Designing an antibody Fv against a Ruminococcus class D sortase

The starting design is an antibody Fv set against a class D sortase from an unclassified Ruminococcus. Every structure here is computed, and every verdict on binding comes from assessing those modelled interfaces rather than from measurement.

Target: MGSLFFSNTEKNFSEKYNNIFVPVNEETKPVENKETIKLSEIEFPSYGDQFGELIIEDCQINTKLFFGDNDIALNNGVGLYNGSAIPGYGKTILIGGHNNTYFNGLKYAQTGQQILIRTSYGNYKYEITDVQIKNYNDKSAYDLAADKENLILYTCYPFDELGLTPKRCFVYAKPLSSNIQIDKTK

Starting design: VH: EVKLVESGGGLVQPGGSRKLSCAASGFTFDDYMMAWVRQAPGKGPEWVAFIFNFIEVGYYADTVTGRFTISRENAKNTLYLEMSSLRSEDTAMYYCARAEHDPGGPIVFDYWGQGTSVTVSS VL: DVVMTQTPLSLPVSLGDQASISCRSSQSLEYYYGGDLLHWYLQKPGQSPKLLIYKVSDRASGVPDRFSGSGSGTDFTLKISRVEAEDLGVYFCSQSKNYPITFGGGTKLEIK

In silico complex, binder last:
């Protein structure tokens, strides 16, 4: 096992971790009430490997979610920003994707639409609350210090434009429900 | 002002072990990914490992995978590197570095400590 | 791994001269969100490296405007318009497009 990022790690992930995307109450822990998992019990993939799935039916988005947001990950799906939290952690989650492929459907994003994130440790639903166009370096677009879970999706703007763009589309969402809470205590 | 202070270096025999520490101050430690970068005499820096700011997942260069473990104690503003099965090619100055990463931007090491020297020699 | 190659290895200058340092990557550093993920660090004698320029041309906080970066794809240049004594040291380029993050071998800027 060589580097952090191989295209073959994506393929091997699909074959090796096929059960990671099972819906709640199939071949994963049952979810009836707020079950808890310790952060130390979560098995994370290698950096750059698939972490889950992201689905926004109203935007025609159904894509792989990678643990990392480098070019290799974004050429195969959408990626979790390295400095963000994960679903269920209770802080800001940032996910980026290409405006002309995997996040092209964000052009249809509207308040009230639902986002589903499936991971190996739980399923998480969010509701879109806002869509904003901001400069790429506008730090007001997100708050990593936030103490309440919030989800932010981002991509280059305008949609379908190739090359360098100074603008980003940010889609903001609040949590609706989940089957697993993360216990951050050690 | 950002400060990163490494400690725990020294002379180690081949096959030995050592634990490095990095005390951080002057910034909100939990908001940053942290890294270890080493530099052998007369050579360019070599990234060794990084660790995410909220989850305790480390990632390693191939040259150290299986022998080194990166960890952090956010409550103590401290980064660690546990090194085992040390080899002569691990001889270097070891730097603690803060990693800055804007969404959709680069990962850069914007602040480095002064370093702690590890010499692996019989 | 992305190999970073710097030239020259040593660059003797007189104070006040313009200096130019080249960095070449084995793969394109162009990035989807714009810009190339190429960075420059300066290590002054007896000190640790410090970030100088990121994303080819953006100066880190406190870096004077006599430092400028340019280039794209696989070929990059750092220029110092008028070298001062405090600019002496070893310059390293680095890429963060692909893991592992890799550095060049360095260019030593020294007085002739």
């Amino acid at each position: 096992m060589g580097s952090l990022f191989f295209s073959n790690t994506e393929k091997n992930f699909s074959e090796k971790y096929n059960n990671i995307f099972v819906p709640v109450n199939e071949e994963t822990k049952p979810v009836e009430n707020k079950e808890t998992i310790k952060l130390s019990e979560i098995e994370f993939p290698s950096y750059g490997d698939q972490f889950g799935e992201l689905i926004i039916e109203d935007c025609q988005i159904n894509t792989k979610l990678f643990f990392g947001d480098n070019d290799i990950a974004l050429n195969n799906g959408v990626g979790l920003y390295n400095g963000s939290a994960i679903p269920g952690y209770g802080k800001t989650i940032l996910i980026g994707g290409h405006n002309n492929t995997y996040f092209n459907g964000l052009k249809y994003a509207q308040t009230g639409q639902q986002i589903l994130i499936r991971t190996s440790y739980g399923n998480y639903k969010y509701e879109i609350t806002d869509v904003q166009i901001k400069n790429y370096n506008d730090k007001s677009a997100y708050d990593l210090a936030a103490d309440k879970e919030n989800l932010i999706l981002y991509t280059c703007y305008p949609f379908d434009e190739l090359g360098l763009t100074p603008k980003r589309c940010f889609v903001y969402a609040k949590p609706l429900s989940s089957n697993i809470q993360i216990d951050k205590t050690k | 002002e950002v400060k990163l202070v490494e400690s725990g270096g020294g002379l180690v025999q081949p096959g030995g072990s050592r634990k490095l520490s990095c005390a951080a101050s002057g910034f909100t430690f939990d908001d940053y990914m942290m890294a270890w970068v080493r530099q052998a005499p007369g050579k360019g820096p070599e990234w060794v490992a990084f660790i995410f700011n909220f989850i305790e997942v480390g990632y390693y260069a191939d040259t150290v995978t299986g022998r080194f473990t990166i960890s952090r104690e956010n409550a103590k503003n401290t980064l660690y590197l546990e090194m085992s099965s040390l080899r002569s090619e691990d001889t270097a100055m070891y730097y603690c570095a803060r990693a800055e990463h804007d969404p959709g931007g680069p990962i850069v090491f914007d602040y480095w400590g002064q370093g702690t020297s590890v010499t692996v020699s019989s | 791994d992305v190999v970073m190659t710097q030239t020259p290895l040593s660059l003797p200058v007189s104070l006040g001269d313009q200096a130019s340092i080249s960095c070449r990557s084995s793969q394109s550093l162009e990035y989807y969100y714009g810009g190339d993920l190429l960075h420059w660090y300066l290590q002054k004698p007896g000190q640790s490296p410090k970030l100088l320029i990121y994303k080819v041309s953006d100066r880190a906080s406190g870096v004077p405007d006599r430092f400028s970066g340019s280039g794209s794809g696989t070929d990059f240049t750092l220029k110092i318009s008028r070298v001062e004594a405090e600019d002496l040291g070893v310059y390293f380029c680095s890429q963060s497009k692909n893991y592992p993050i890799t550095f060049g071998g360095g260019t030593k800027l020294e007085i002739k």

Numbering runs sequentially along each chain. Heavy-chain CDR-H2 lies against target F44, Y47, F67 and G83 to I86, while CDR-H3 reaches target Y81, Y142 and Y154. Light-chain CDR-L1 sits by target H98, C156 and R168, and CDR-L3 meets target Y47 and D71.

1. Heavy-chain F54 packs against target S84, A85, Y89 and K91, and light-chain K97 forms a salt bridge with target D71. What follows from F to E at position 54 with K to H at position 97? Prediction: The pair is predicted to impair binding, and no reliable pose emerges. Losing the aromatic packing, the charge pair or both may be responsible.

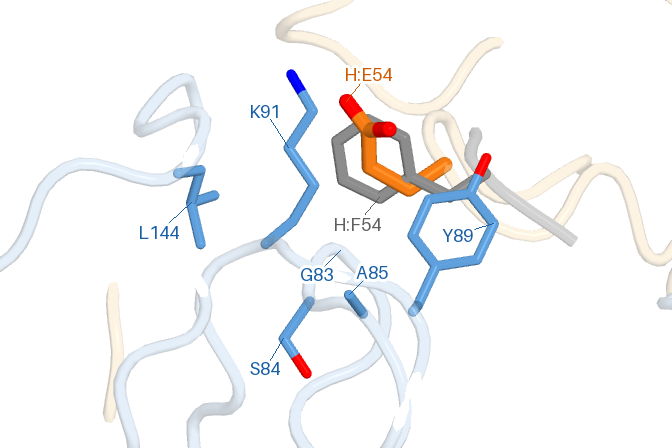
Heavy-chain F to E at position 54 near target A85, Y89 and K91, with the old side chain gray, the new one orange and target residues blue. Only one of the repeated predictions is pictured each time, with dashes for its possible hydrogen bonds; some don't hold up in repeat predictions, and the text doesn't count them.

2. Heavy-chain D102 pairs with target K139. Light-chain Y33 lies against target L74, Y154 to C156 and R168, and light-chain G35 grazes target L164. What about D to L at position 102, Y to P at position 33 and G to A at position 35? Prediction: This is expected to be a weaker binder, with an uncertain placement. Proline is a plausible culprit, as it removes a well-packed ring and constrains the loop.

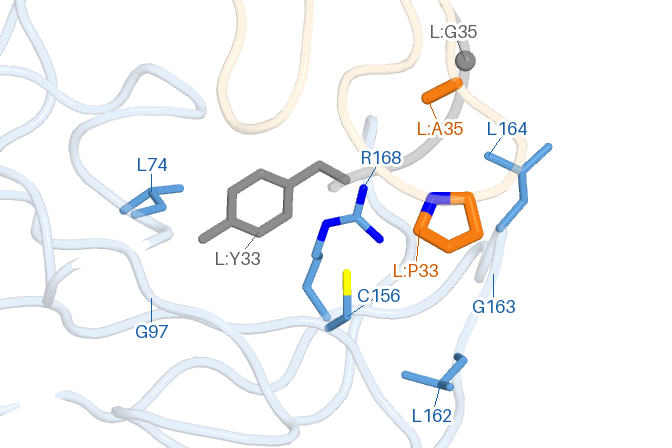
Light-chain Y to P at position 33 and G to A at position 35, overlaid on the earlier pose near target L74, C156, L164 and R168.

3. Heavy-chain I55 nestles against target F44, F67 and I86, while light-chain Y31 touches target D71 and hydrogen-bonds to the D69 backbone. How do I to A at position 55 and Y to R at position 31 fare? Prediction: They are predicted to impair binding severely, leaving no dependable pose. Alanine is probably too small for that hydrophobic patch, though arginine may contribute.

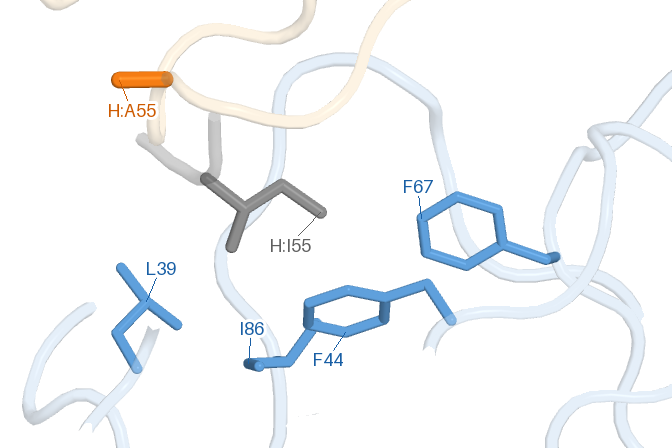
Heavy-chain I to A at position 55, overlaid on the earlier pose near target F44, F67 and I86.

4. Light-chain Y31 lies by target D69 and D71, and light-chain Y32 packs against target H98, N99 and C156, hydrogen-bonding to N99. What of Y to N at position 31 with Y to S at position 32? Prediction: Predicted binding is about unchanged. N31 makes no lasting contact and S32 only brushes target D71 and H98, suggesting that neither ring is essential here.

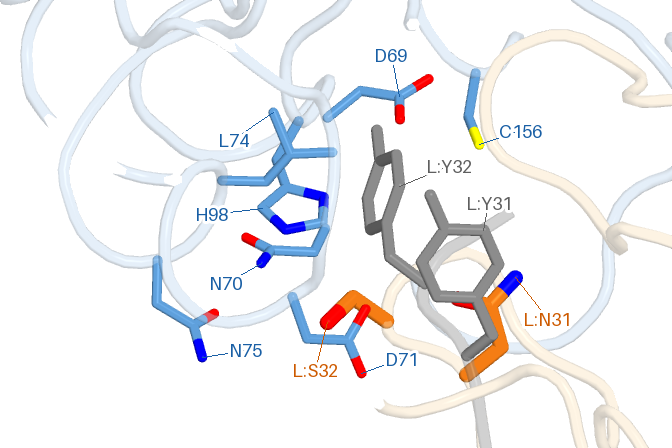
Light-chain Y to N at position 31 and Y to S at position 32, near target D69, D71 and H98.

5. Heavy-chain N53 hydrogen-bonds to the target G83 backbone, and light-chain K97 pairs with target D71. What results from N to D at position 53 and K to G at position 97? Prediction: A weaker binder is expected. D53 hardly reaches G83, and G97 loses the salt bridge. Either loss could matter; aspartate lacks asparagine's side-chain hydrogen-bond donor.

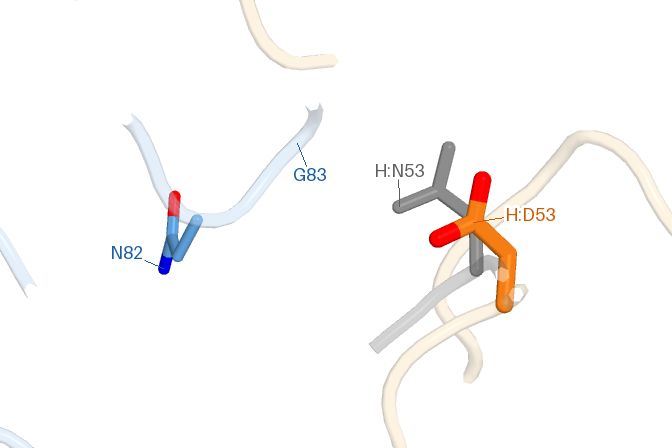
Heavy-chain N to D at position 53, beside target N82 and G83.

6. Heavy-chain G104 hydrogen-bonds through its backbone to target Y154, and light-chain G35 skims target L164. What happens with G to Y at position 104 and G to K at position 35? Prediction: The variant is expected to be a much weaker binder, and its pose is unresolved. The aromatic ring may crowd the site, or the lysine may be unwelcome near target R168.

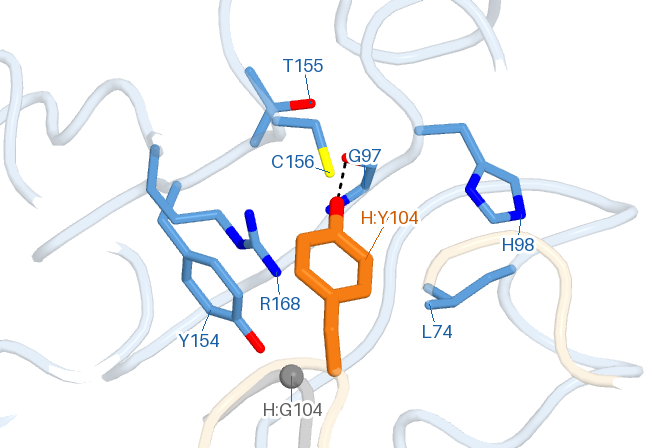
Heavy-chain G to Y at position 104, near target Y154, C156 and R168.

7. Heavy-chain F50 rests on target Y47, while light-chain G34 and N98 just reach target L164 and I72, respectively. How do F to M at position 50, G to I at position 34 and N to V at position 98 compare? Prediction: Together they are predicted to impair binding. M50 loses Y47, and I34 and V98 make only glancing contacts. Light-chain Y32 and Y33 lose hydrogen bonds to target N99 and G97, perhaps because their loop is disturbed.

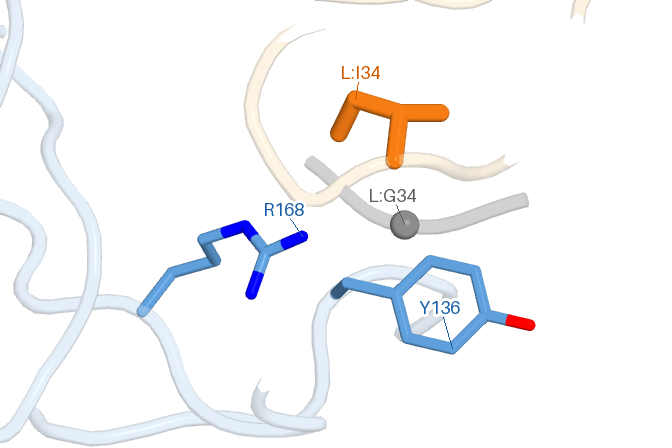
Light-chain G to I at position 34 near target Y136 and R168, with the old binder overlaid on the new pose.

8. Heavy-chain G104 bonds to target Y154, and light-chain Y33 packs from target Y154 to C156 and hydrogen-bonds to the G97 backbone. What do G to E at position 104 and Y to W at position 33 do? Prediction: They are predicted to improve binding, and both enter the running best. E104 forms a salt bridge with target R168, while W33 keeps most of the packing and adds target G96. These gains apparently outweigh lost contacts with target G83, G97 and K139.

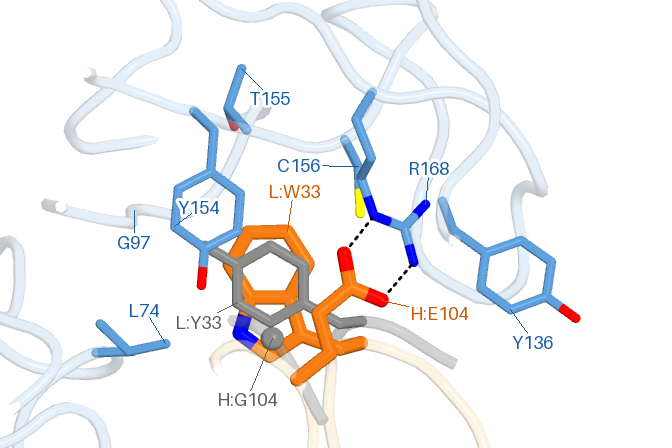
Light-chain Y to W at position 33 and heavy-chain G to E at position 104, near target Y154, C156 and R168.

9. Heavy-chain Y59 covers target S46, Y47 and F67 and bonds to the P45 backbone. Light-chain Y31 now only grazes target D69 and D71, and Y32 packs against target H98. What about Y to A at position 59, Y to M at position 31 and Y to F at position 32? Prediction: A far weaker binder is expected. A59 keeps only Y47, M31 brushes target L164, and F32 adds target C156. The pose moves and light-chain K97 loses its salt bridge, possibly because the ring at position 59 was an anchor.

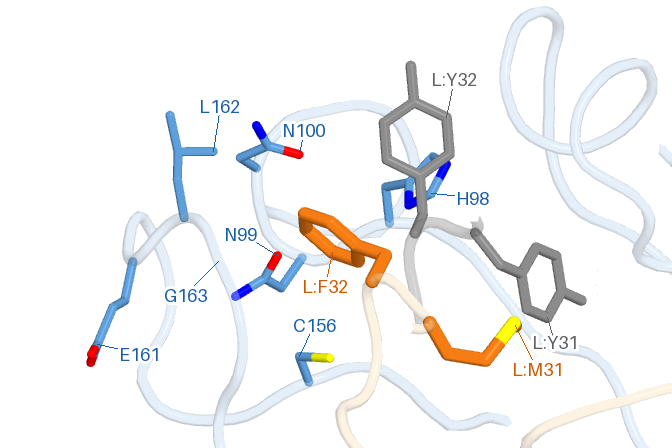
Light-chain Y to M at position 31 and Y to F at position 32, near target H98 and C156.

10. Heavy-chain D31 and I107 make no consistent target contact, while heavy-chain P103 sits among target Y81, L94, Y142 and Y154. What comes of D to V at position 31, P to L at position 103 and I to D at position 107? Prediction: This is expected to be a stronger binder and becomes the running best. V31 packs against target L144 and A145, L103 additionally reaches target F170, and D107 stays clear. Extra hydrophobic burial probably helps, as may heavy-chain N53 regaining target G83.

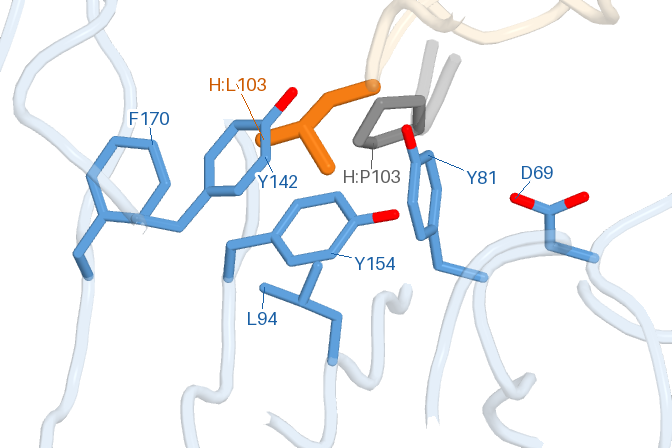
Heavy-chain P to L at position 103, among target Y81, L94, Y142, Y154 and F170.

11. Heavy-chain F52 lies against target Y47 and F67, and heavy-chain E104 touches target Y136 and pairs with R168. What is the effect of F to Y at position 52 and E to D at position 104? Prediction: Binding is expected to stay similar, and the running best stands. Y52 trades Y47 for target N82, while D104 keeps both contacts, suggesting that charge matters more than length there.

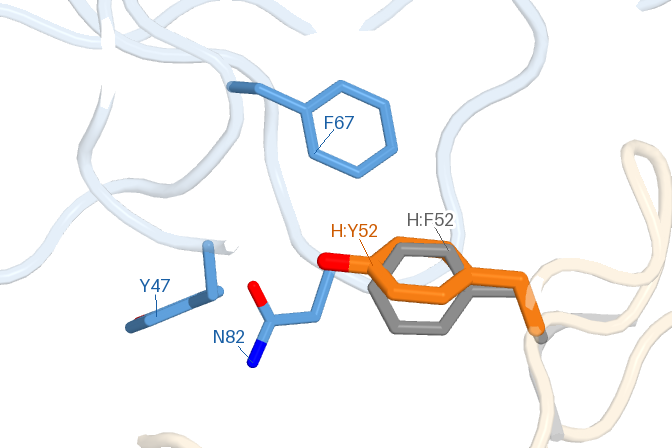
Heavy-chain F to Y at position 52, near target Y47, F67 and N82.

12. Heavy-chain Y59 packs against target Y47 and F67 and makes hydrogen bonds to target backbone. Heavy-chain H101 meets target Y81 and N82, and light-chain E30 skims target D71. What follows Y to G at position 59, H to Y at position 101 and E to K at position 30? Prediction: The replacements are predicted to impair binding. Y101 keeps its packing and gains a backbone bond to Y81, K30 finds no steady partner, and G59 merely brushes target F6. Losing Y59 is again the likeliest cause.

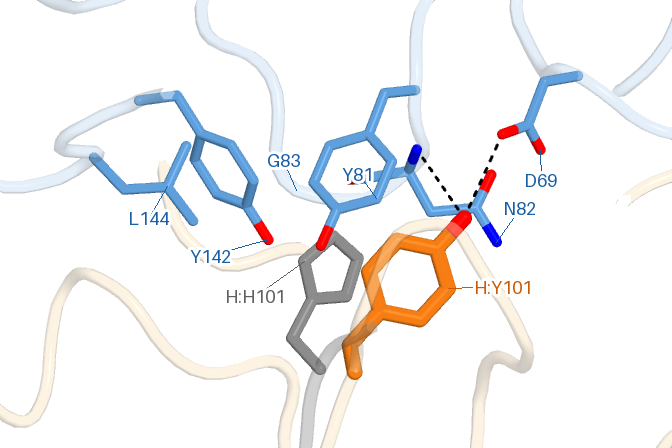
Heavy-chain H to Y at position 101, near target D69, Y81 and N82.

13. Heavy-chain N53 bonds to the target G83 backbone, and light-chain Y32 lies against target H98 and C156. How does N to L at position 53 with Y to D at position 32 fare? Prediction: Expect a weaker binder. L53 keeps the packing but loses the hydrogen bond, and D32 sits close to the similarly charged target D71. Since a variant with serine there was tolerated, repulsion seems likelier to matter than the missing ring.

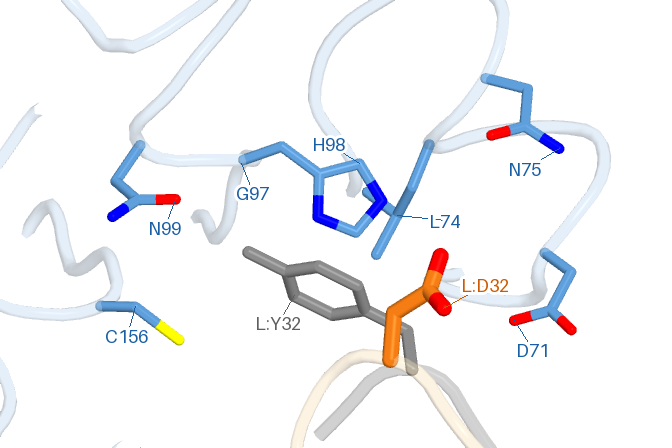
Light-chain Y to D at position 32, near target D71, H98 and C156.

14. Light-chain Y31 lightly touches target D69 and D71, and light-chain G35 grazes target L164. What about Y to N at position 31 with G to A at position 35? Prediction: The pair is predicted to improve binding and joins the running best. Both new residues scarcely touch the target, so their own contacts do not explain this. A subtle rearrangement may: light-chain Y32 gains a backbone hydrogen bond to target D71 and heavy-chain D107 bonds to target N82, although some other contacts disappear.

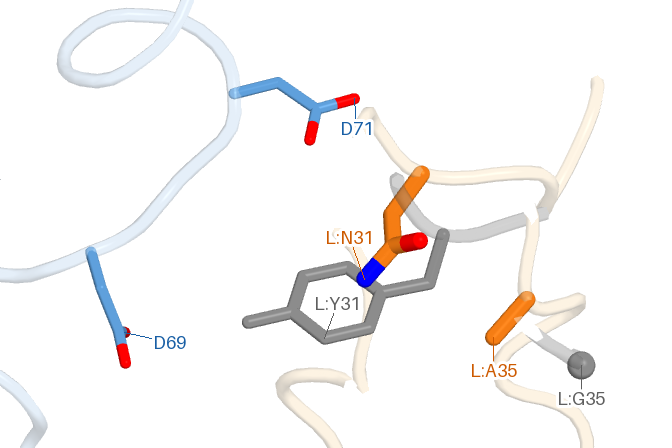
Light-chain Y to N at position 31 and G to A at position 35, with target D69 and D71.

The overall best is variant 14, which carries heavy-chain V31, L103, E104 and D107 and light-chain N31, W33 and A35. It is expected to be a much stronger binder than the start, and its interface is modelled with confidence.

Final design: VH: EVKLVESGGGLVQPGGSRKLSCAASGFTFDVYMMAWVRQAPGKGPEWVAFIFNFIEVGYYADTVTGRFTISRENAKNTLYLEMSSLRSEDTAMYYCARAEHDLEGPDVFDYWGQGTSVTVSS VL: DVVMTQTPLSLPVSLGDQASISCRSSQSLENYWGADLLHWYLQKPGQSPKLLIYKVSDRASGVPDRFSGSGSGTDFTLKISRVEAEDLGVYFCSQSKNYPITFGGGTKLEIK

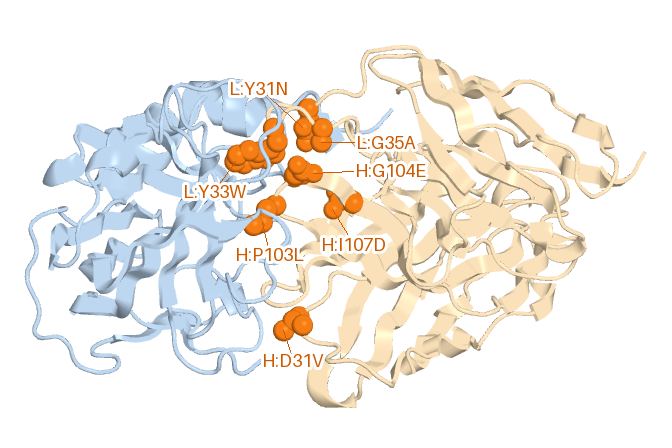
The final complex, with the target pale blue, the binder pale orange and side chains that differ from the start as orange spheres.

Because replacements came in groups, each position's role is an inference. On the heavy chain, the predictions favor aromatic residues at 52, 54 and 59 and a bulky hydrophobic one at 55, covering the surface around target F44, Y47, F67 and Y89. They also favor asparagine at 53 for target G83, valine at 31 for target L144 and A145, leucine at 103 among the target's aromatic rings, and an acid at 104 for target R168. On the light chain, they favor tryptophan at 33 against target Y154 to C156, lysine at 97 for target D71, and modestly sized residues at 31 and 35. They weigh against shrinking heavy-chain 55 or 59, putting tyrosine at heavy-chain 104, and placing an acid at light-chain 32 or proline at light-chain 33.